# Nanobody design against yeast Hmf1

The target is Hmf1, a protein from Saccharomycetales yeasts.

Target sequence: MVTTLTPVICESAPAAAASYSHAMKVNNLIFLSGQIPVTPDNKLVEGSIADKAEQVIQNIKNVLEASNSSLDRVVKVNIFLADINHFAEFNSVYAKYFNTHKPARSCVAVAALPLGVDMEMEAIAAERD

The binder is a 120-residue nanobody, numbered sequentially rather than by an antibody scheme.

Starting sequence: EVQLVESGGGLVQAGGSLRLSCAASGFTISDLAMTWYRQAPGKEREWVAAIFKGGSTRYADSVKGRFTISRDNSKNTVYLQMNSLKPEDTAVYYCNVFIMDGGRIIDEYWGQGTQVTVSS

Structure prediction before any mutation:
Amino acid sequence: MVTTLTPVICESAPAAAASYSHAMKVNNLIFLSGQIPVTPDNKLVEGSIADKAEQVIQNIKNVLEASNSSLDRVVKVNIFLADINHFAEFNSVYAKYFNTHKPARSCVAVAALPLGVDMEMEAIAAERD
Amino acid sequence: EVQLVESGGGLVQAGGSLRLSCAASGFTISDLAMTWYRQAPGKEREWVAAIFKGGSTRYADSVKGRFTISRDNSKNTVYLQMNSLKPEDTAVYYCNVFIMDGGRIIDEYWGQGTQVTVSS
């Protein structure tokens, strides 16, 4: 056996009903599922693009900390925007969190996102040593 | 068993109105995101409207100002009030629930759909 797959367990989700995990670990890498701009108690962020970006990055941070990792260990991000014109405002928040450590990044506009949200972000990070 | 059952579809003239209902059983909708989607013949399923915990709503641009999503927690039911209907609104309308945790969707359930036909 060369590789072990470890799902990150979420206490607030119905484990038997979930179609996919918050994250999966393999070989000290953590693959996060995409995050949308809702609060931990599932309320939509109704403010600016910046407010939504802040929440999405906080959601990623929370999953990473539950996964024995942190934002400064992120190595790749993918960002999906409902409108490419939101990029500059999104990026103004993103840069606050990734100003010294700069992961590989893709950012694209998509036709639609779940629930009609404005953005979704996923990440790959390294587990802490 | 989780079940979503849509009703209220039918044939209506352009400019008319319909109210769709989605009755949920096997779970309580009060703290969940509930959604309407639609699928016209030969097209991909498209998002129409969502209502979030706390009452925030979102609408597709094509239906803004004409459709209203709401819920009645005492009846465990979600509604879609569709006004000023156009032939382009002809589709099967699906009710959906998203299970979310920590700002992400972790599962979803769908109803069987109800047909809405808008004639010119």

The target site is mostly loops, spanning Ser12 to His22, Ser33 to Glu46 and Pro114 to Asp118. The nanobody meets it chiefly through CDR2 and CDR3. Every structure and binding outcome here is a computational prediction, not a measurement. Each round modifies the parent sequence, meaning the best design so far.

## 1. S56A and F98A

In CDR2, Ser56 touches target Leu44 and Glu46, hydrogen bonding to the latter. In CDR3, Phe98 rests on target Leu115. The replacements are predicted to help binding, and the variant becomes the parent sequence.

Both alanines keep the packing, though the hydrogen bond goes, and binder Lys53 gains contact with target Asn42. Smaller side chains may let the surfaces settle together more easily.

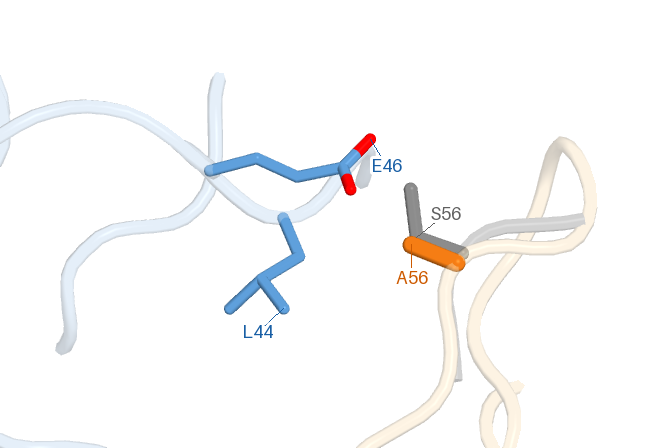
S56A beside target Leu44 and Glu46, with the old side chain gray, the new one orange and target residues blue. Only one of the repeated predictions is pictured each time, with dashes for its possible hydrogen bonds; the text goes by what most predictions agree on, which may be fewer bonds.

## 2. F52L and D101N

Phe52 in CDR2 lies against target Leu44 and Leu115. Asp101 in CDR3 touches target Ala13 and hydrogen bonds to His22. Swapping in leucine and asparagine is expected to leave a weaker binder.

No reliable pose emerges. Leucine may cover the two target leucines less well, or the histidine may prefer a charged partner.

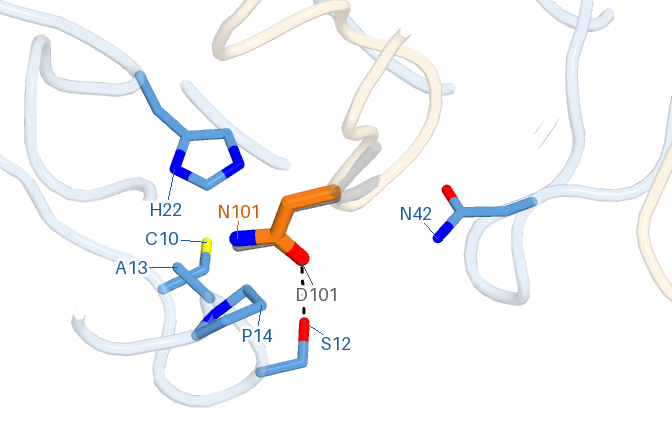
D101N near target Ala13, Pro14 and His22.

## 3. D101E and G103L

Asp101 pairs with target His22, while Gly103 in CDR3 makes a backbone-to-backbone hydrogen bond with target Ile36. Incorporating both replacements sharply reduces predicted affinity.

The complex cannot be modelled with confidence. Glutamate keeps the charge but reaches farther, and leucine may crowd a close approach between backbones.

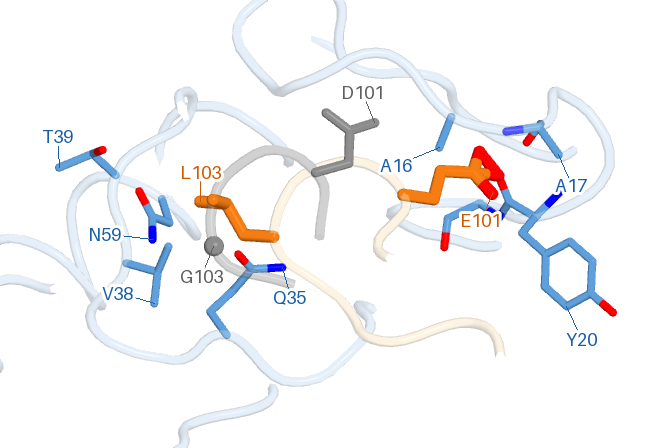
G103L and D101E, with target Tyr20, Gln35, Val38 and Asn59.

## 4. A56M and G103Y

Ala56 sits against target Leu44 and Glu46, and Gly103 bonds to the backbone of target Ile36. Against the parent sequence, the computed outcome is strongly negative for binding.

The variant's placement is uncertain. Both replacements add bulk where the parent has almost none, so either could obstruct docking.

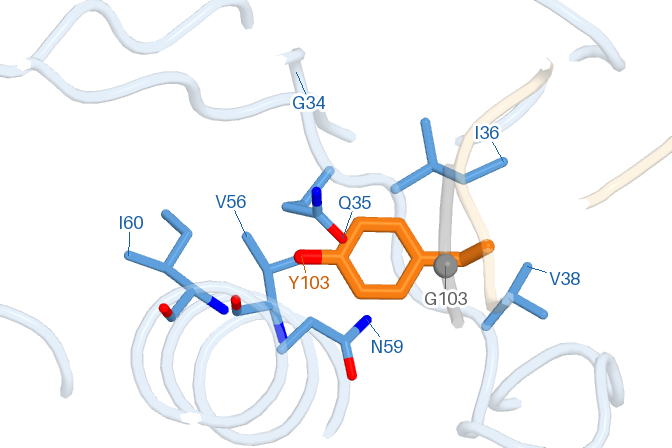
G103Y laid onto the parent's pose, near target Gln35, Ile36 and Asn59.

## 5. A98D and D101F

Ala98 contacts target Leu115, and Asp101 bonds to target His22. These replacements presumably make the binder inferior to the parent sequence in predicted binding.

With no dependable pose, the cause is open. Aspartate puts a charge beside a nonpolar side chain, while phenylalanine cannot make the aspartate's hydrogen bond.

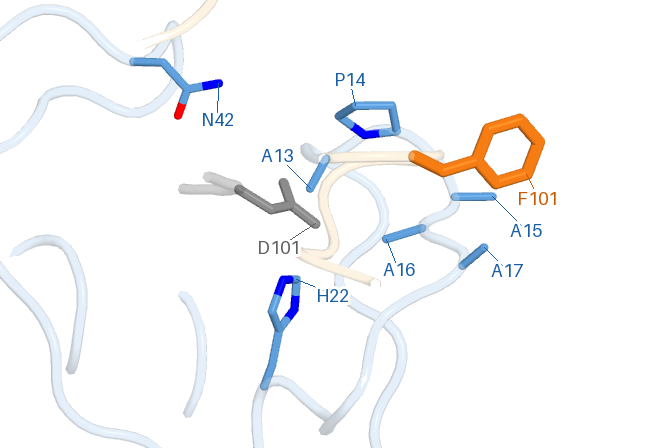
D101F laid onto the parent's pose, near target Ala13, Pro14 and His22.

## 6. A50F and I106W

Ala50 in CDR2 touches target Leu115. Ile106 in CDR3 lies on target Ala16 and Ala18 and pairs backbones with Ser19. When modelled, the replacements hurt binding severely.

No convincing complex forms in the prediction. Aromatic rings suit nonpolar surfaces only where there is room, and one or both may be too large.

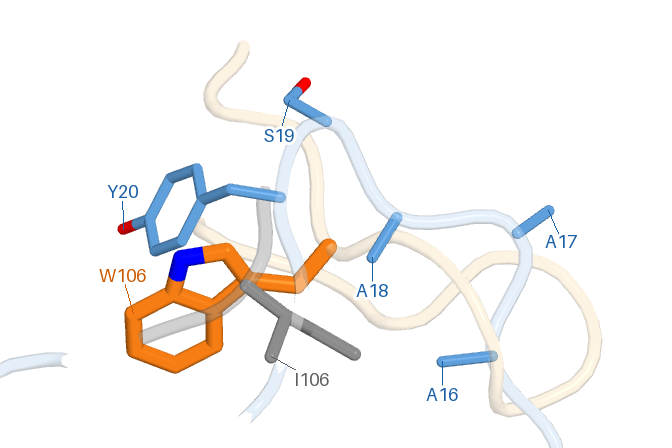
I106W laid onto the parent's pose, beside target Ala16, Ala18 and Ser19.

## 7. K53S and A56Y

Lys53 in CDR2 hydrogen bonds to the backbone of target Asp41 and touches Asn42 and Lys43. Ala56 meets target Leu44 and Glu46. Swapping in serine and tyrosine is expected to give a much weaker binder.

The pose is unresolved. Serine probably lacks lysine's reach, and tyrosine may not fit in alanine's space.

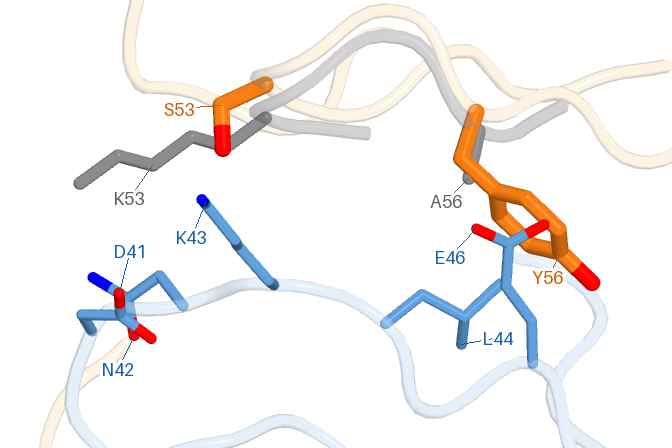
A56Y and K53S laid onto the parent's pose, with target Asp41, Asn42, Leu44 and Glu46.

## 8. G103S and R104L

Gly103 bonds to the backbone of target Ile36. Arg104 in CDR3 spreads over target Tyr20, Ser21, His22 and Ser33, hydrogen bonding to the first three. The replacements leave predicted affinity about the same, and the parent sequence stays.

Ser103 trades the backbone bond for a hydrogen bond to target Gln35 and contact with Asn59. Leu104 still touches target Tyr20 and His22, while binder Met100 loses its hold on target Val38 and its backbone bond to Asn42. Gains may offset losses, and the arginine's network appears dispensable.

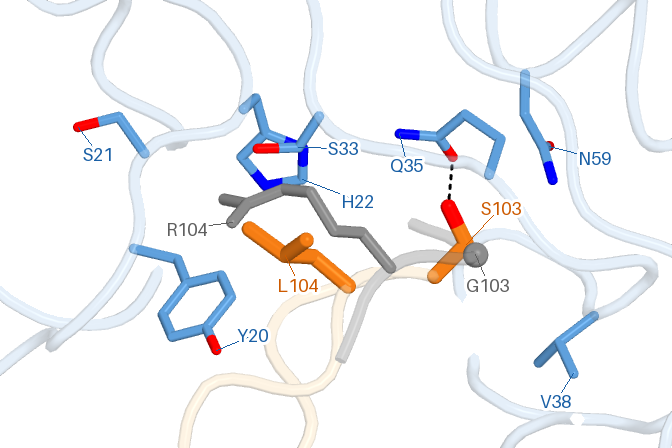
R104L and G103S among target Tyr20, His22, Gln35 and Asn59.

## 9. M100L and I106L

Met100 in CDR3 touches target Val38 and Asn42, its backbone bonding to the latter. Ile106 meets target Ala16, Ala18 and Ser19. The computed outcome is positive for binding, and both leucines are carried forward.

Leu100 keeps the methionine's contacts and adds target Leu115, whereas Leu106 has no persistent partner. Framework Tyr37 gains a hydrogen bond to the backbone of target Leu115, although binder Ala33 and Trp47 lose contact with that residue. A branched side chain may fit better between target Val38 and Leu115, but neither replacement is tested alone.

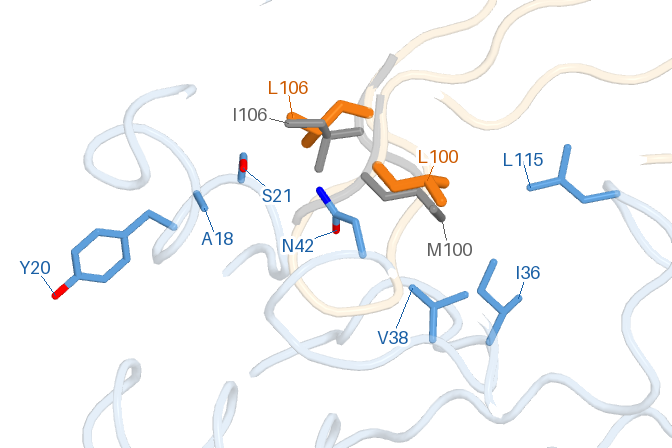
M100L and I106L, with target Ala18, Val38, Asn42 and Leu115.

## 10. F52L and L100M

Phe52 covers target Leu44 and Leu115, and Leu100 contacts target Val38, Asn42 and Leu115. The variant's predicted binding is far inferior to that of the parent sequence.

No trustworthy pose is found. Earlier designs dock with Met100, so suspicion falls on losing the Phe52 ring, though both changes could loosen the packing around target Leu115.

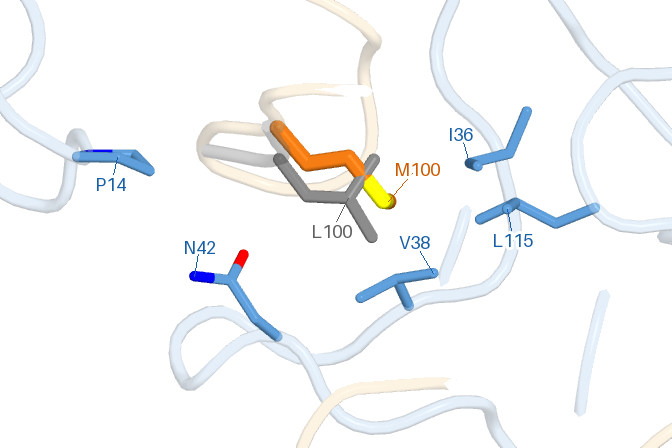
L100M near target Val38, Asn42 and Leu115.

## 11. D101A and L106F

Asp101 hydrogen bonds to target His22, and Leu106 has no stable target contact. The replacements are predicted to hurt binding.

Ala101 bonds to target His22 through its backbone instead, and Phe106 touches target Ala17 and Tyr20. Binder Ala33, Trp47 and Ala50 gain contact with target Leu115, but the Tyr37 hydrogen bond disappears. The added packing may not repay the loss of that bond and the carboxylate.

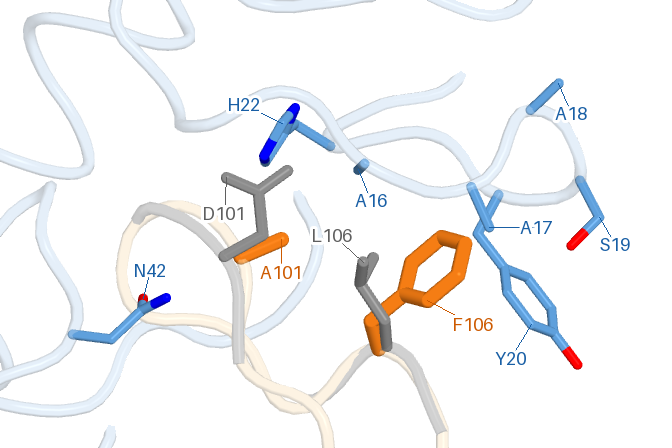
D101A and L106F, with target Ala17, Tyr20 and His22.

## 12. A56Y and Y109V

Ala56 rests on target Leu44 and Glu46, while Tyr109 in CDR3 makes no lasting contact with the target. Swapping in both is expected to weaken binding greatly.

The model gives no credible pose. Another large residue at binder position 56 points to crowding, although Tyr109 may also support CDR3.

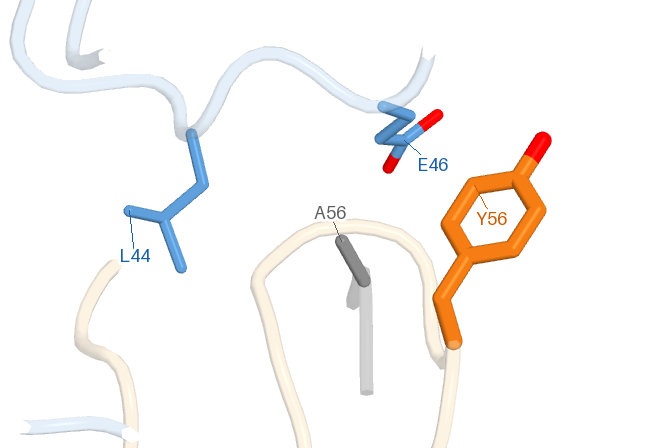
A56Y beside target Leu44 and Glu46.

## 13. F27S and R58W

Phe27 in CDR1 has no regular target contact. Arg58 in CDR2 touches target Leu44, hydrogen bonds to the Gly116 backbone and forms a salt bridge with Asp118, despite the like charge of target Lys52 nearby. Incorporating the replacements cuts predicted affinity steeply.

Trp58 keeps only the Leu44 contact, and binder Leu100 loses target Leu115 as binder Ala33 gains it. The missing polar bonds are the likeliest cause. Ser27 stays off the target but could alter the shape of CDR1.

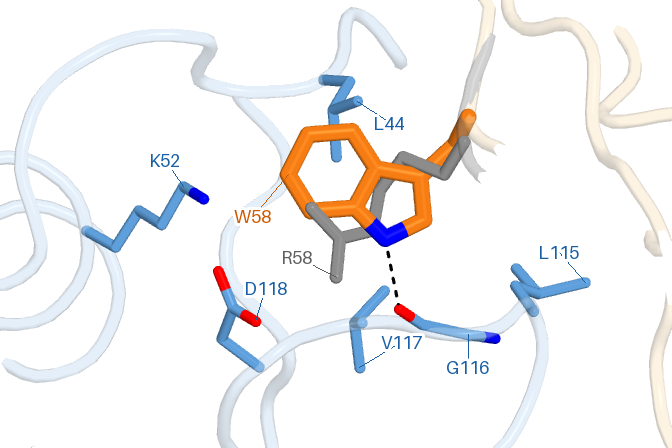
R58W among target Leu44, Lys52, Gly116 and Asp118.

## 14. L32N and R104T

Leu32 in CDR1 has no consistent target partner. Arg104 contacts target Ser21, His22 and Ser33, bonding to the Ser21 backbone. The computed outcome is positive for binding, and this variant becomes the parent sequence.

Thr104 touches target His22 and hydrogen bonds to Gln35. Binder Asp101 and Leu106 now also lean on that histidine, and Leu106 pairs backbones with target Tyr20. A shorter polar residue may let CDR3 sit closer. Asn32 makes no steady contact, though an indirect contribution is possible.

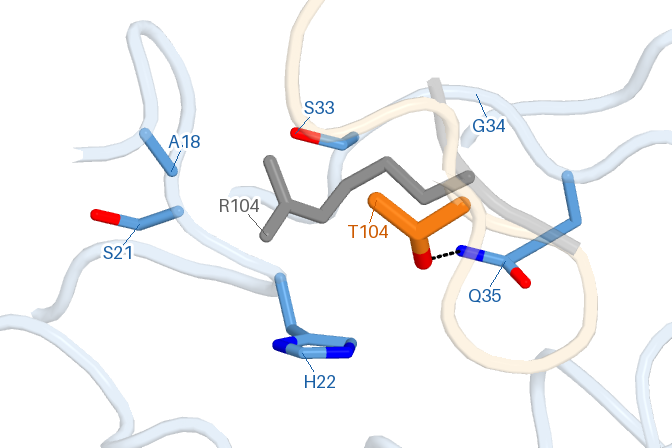
R104T near target Ser21, His22, Ser33 and Gln35.

## 15. D101N and L106Y

Asp101 bonds to target His22. Leu106 touches target Pro14 and His22 and pairs backbones with Ser19 and Tyr20. In predicted binding, the replacements make the binder much inferior to the parent sequence.

The docking is uncertain. Tyrosine may disturb the backbone pairing, and asparagine removes the charge beside the histidine.

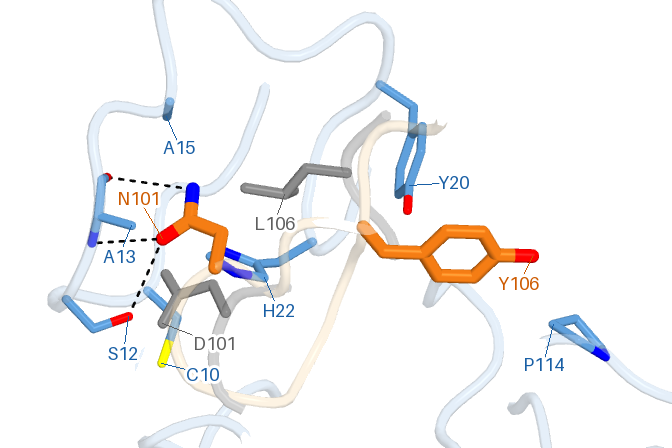
L106Y and D101N, with target Ala13, Tyr20 and His22.

## 16. D101N and G103R

Asp101 engages target His22, and Gly103 bonds to the backbone of target Ile36. When modelled, the replacements hurt binding badly.

There is no reliable pose to inspect. Arginine may be too long for the glycine's place, and the lost aspartate may add to the cost.

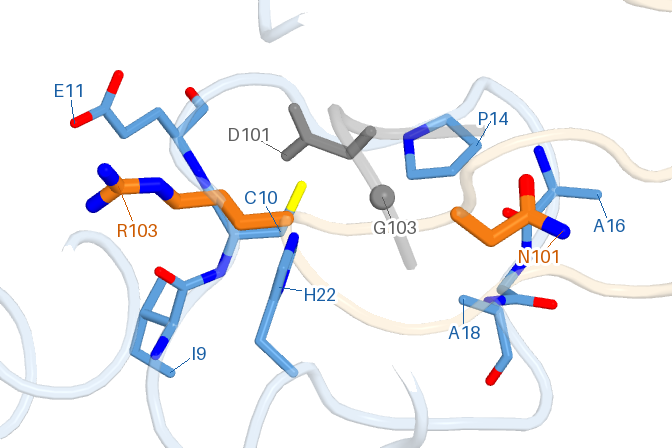
G103R and D101N laid onto the parent's pose, near target Pro14, Ala16 and His22.

## What the target wants

The best design comes from round 14 and carries L32N, S56A, F98A, M100L, R104T and I106L. Its predicted binding is far better than that of the starting design, with moderate confidence in the interface.

Final sequence: EVQLVESGGGLVQAGGSLRLSCAASGFTISDNAMTWYRQAPGKEREWVAAIFKGGATRYADSVKGRFTISRDNSKNTVYLQMNSLKPEDTAVYYCNVAILDGGTILDEYWGQGTQVTVSS

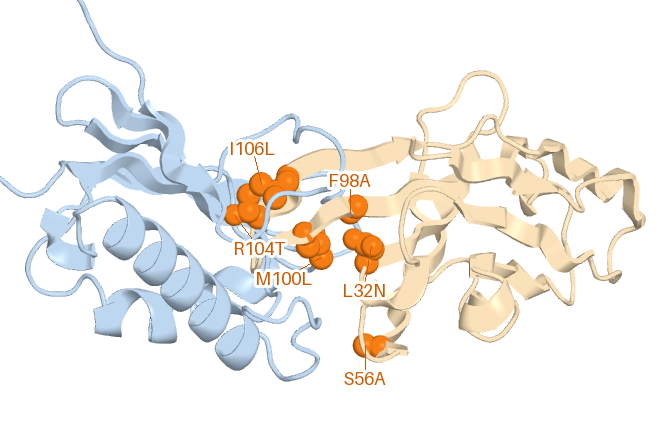
The final complex, with the target pale blue, the binder pale orange and side chains that differ from the start as orange spheres.

The predictions favor nonpolar packing around target Leu115 from binder Trp47, Phe52, Ala98 and Leu100, with Tyr37 bonding to its backbone. Beside this patch, they favor Arg58 opposite target Asp118, Lys53 reaching the target's Asp41 backbone, and a small residue at binder position 56.

Along CDR3, they favor Asp101 against target His22, Gly103 against Ile36, a short polar residue at 104 near Gln35, and aliphatic residues at 105 and 106, where Leu106 pairs backbones with target Ser19 and Tyr20.

They disfavor bulk at binder positions 50, 56 and 103, aromatic rings at 106, charge at 98, and the loss of Phe52, Arg58 or Asp101. Because every round pairs two replacements, these preferences are inferences, best supported where they recur with different partners.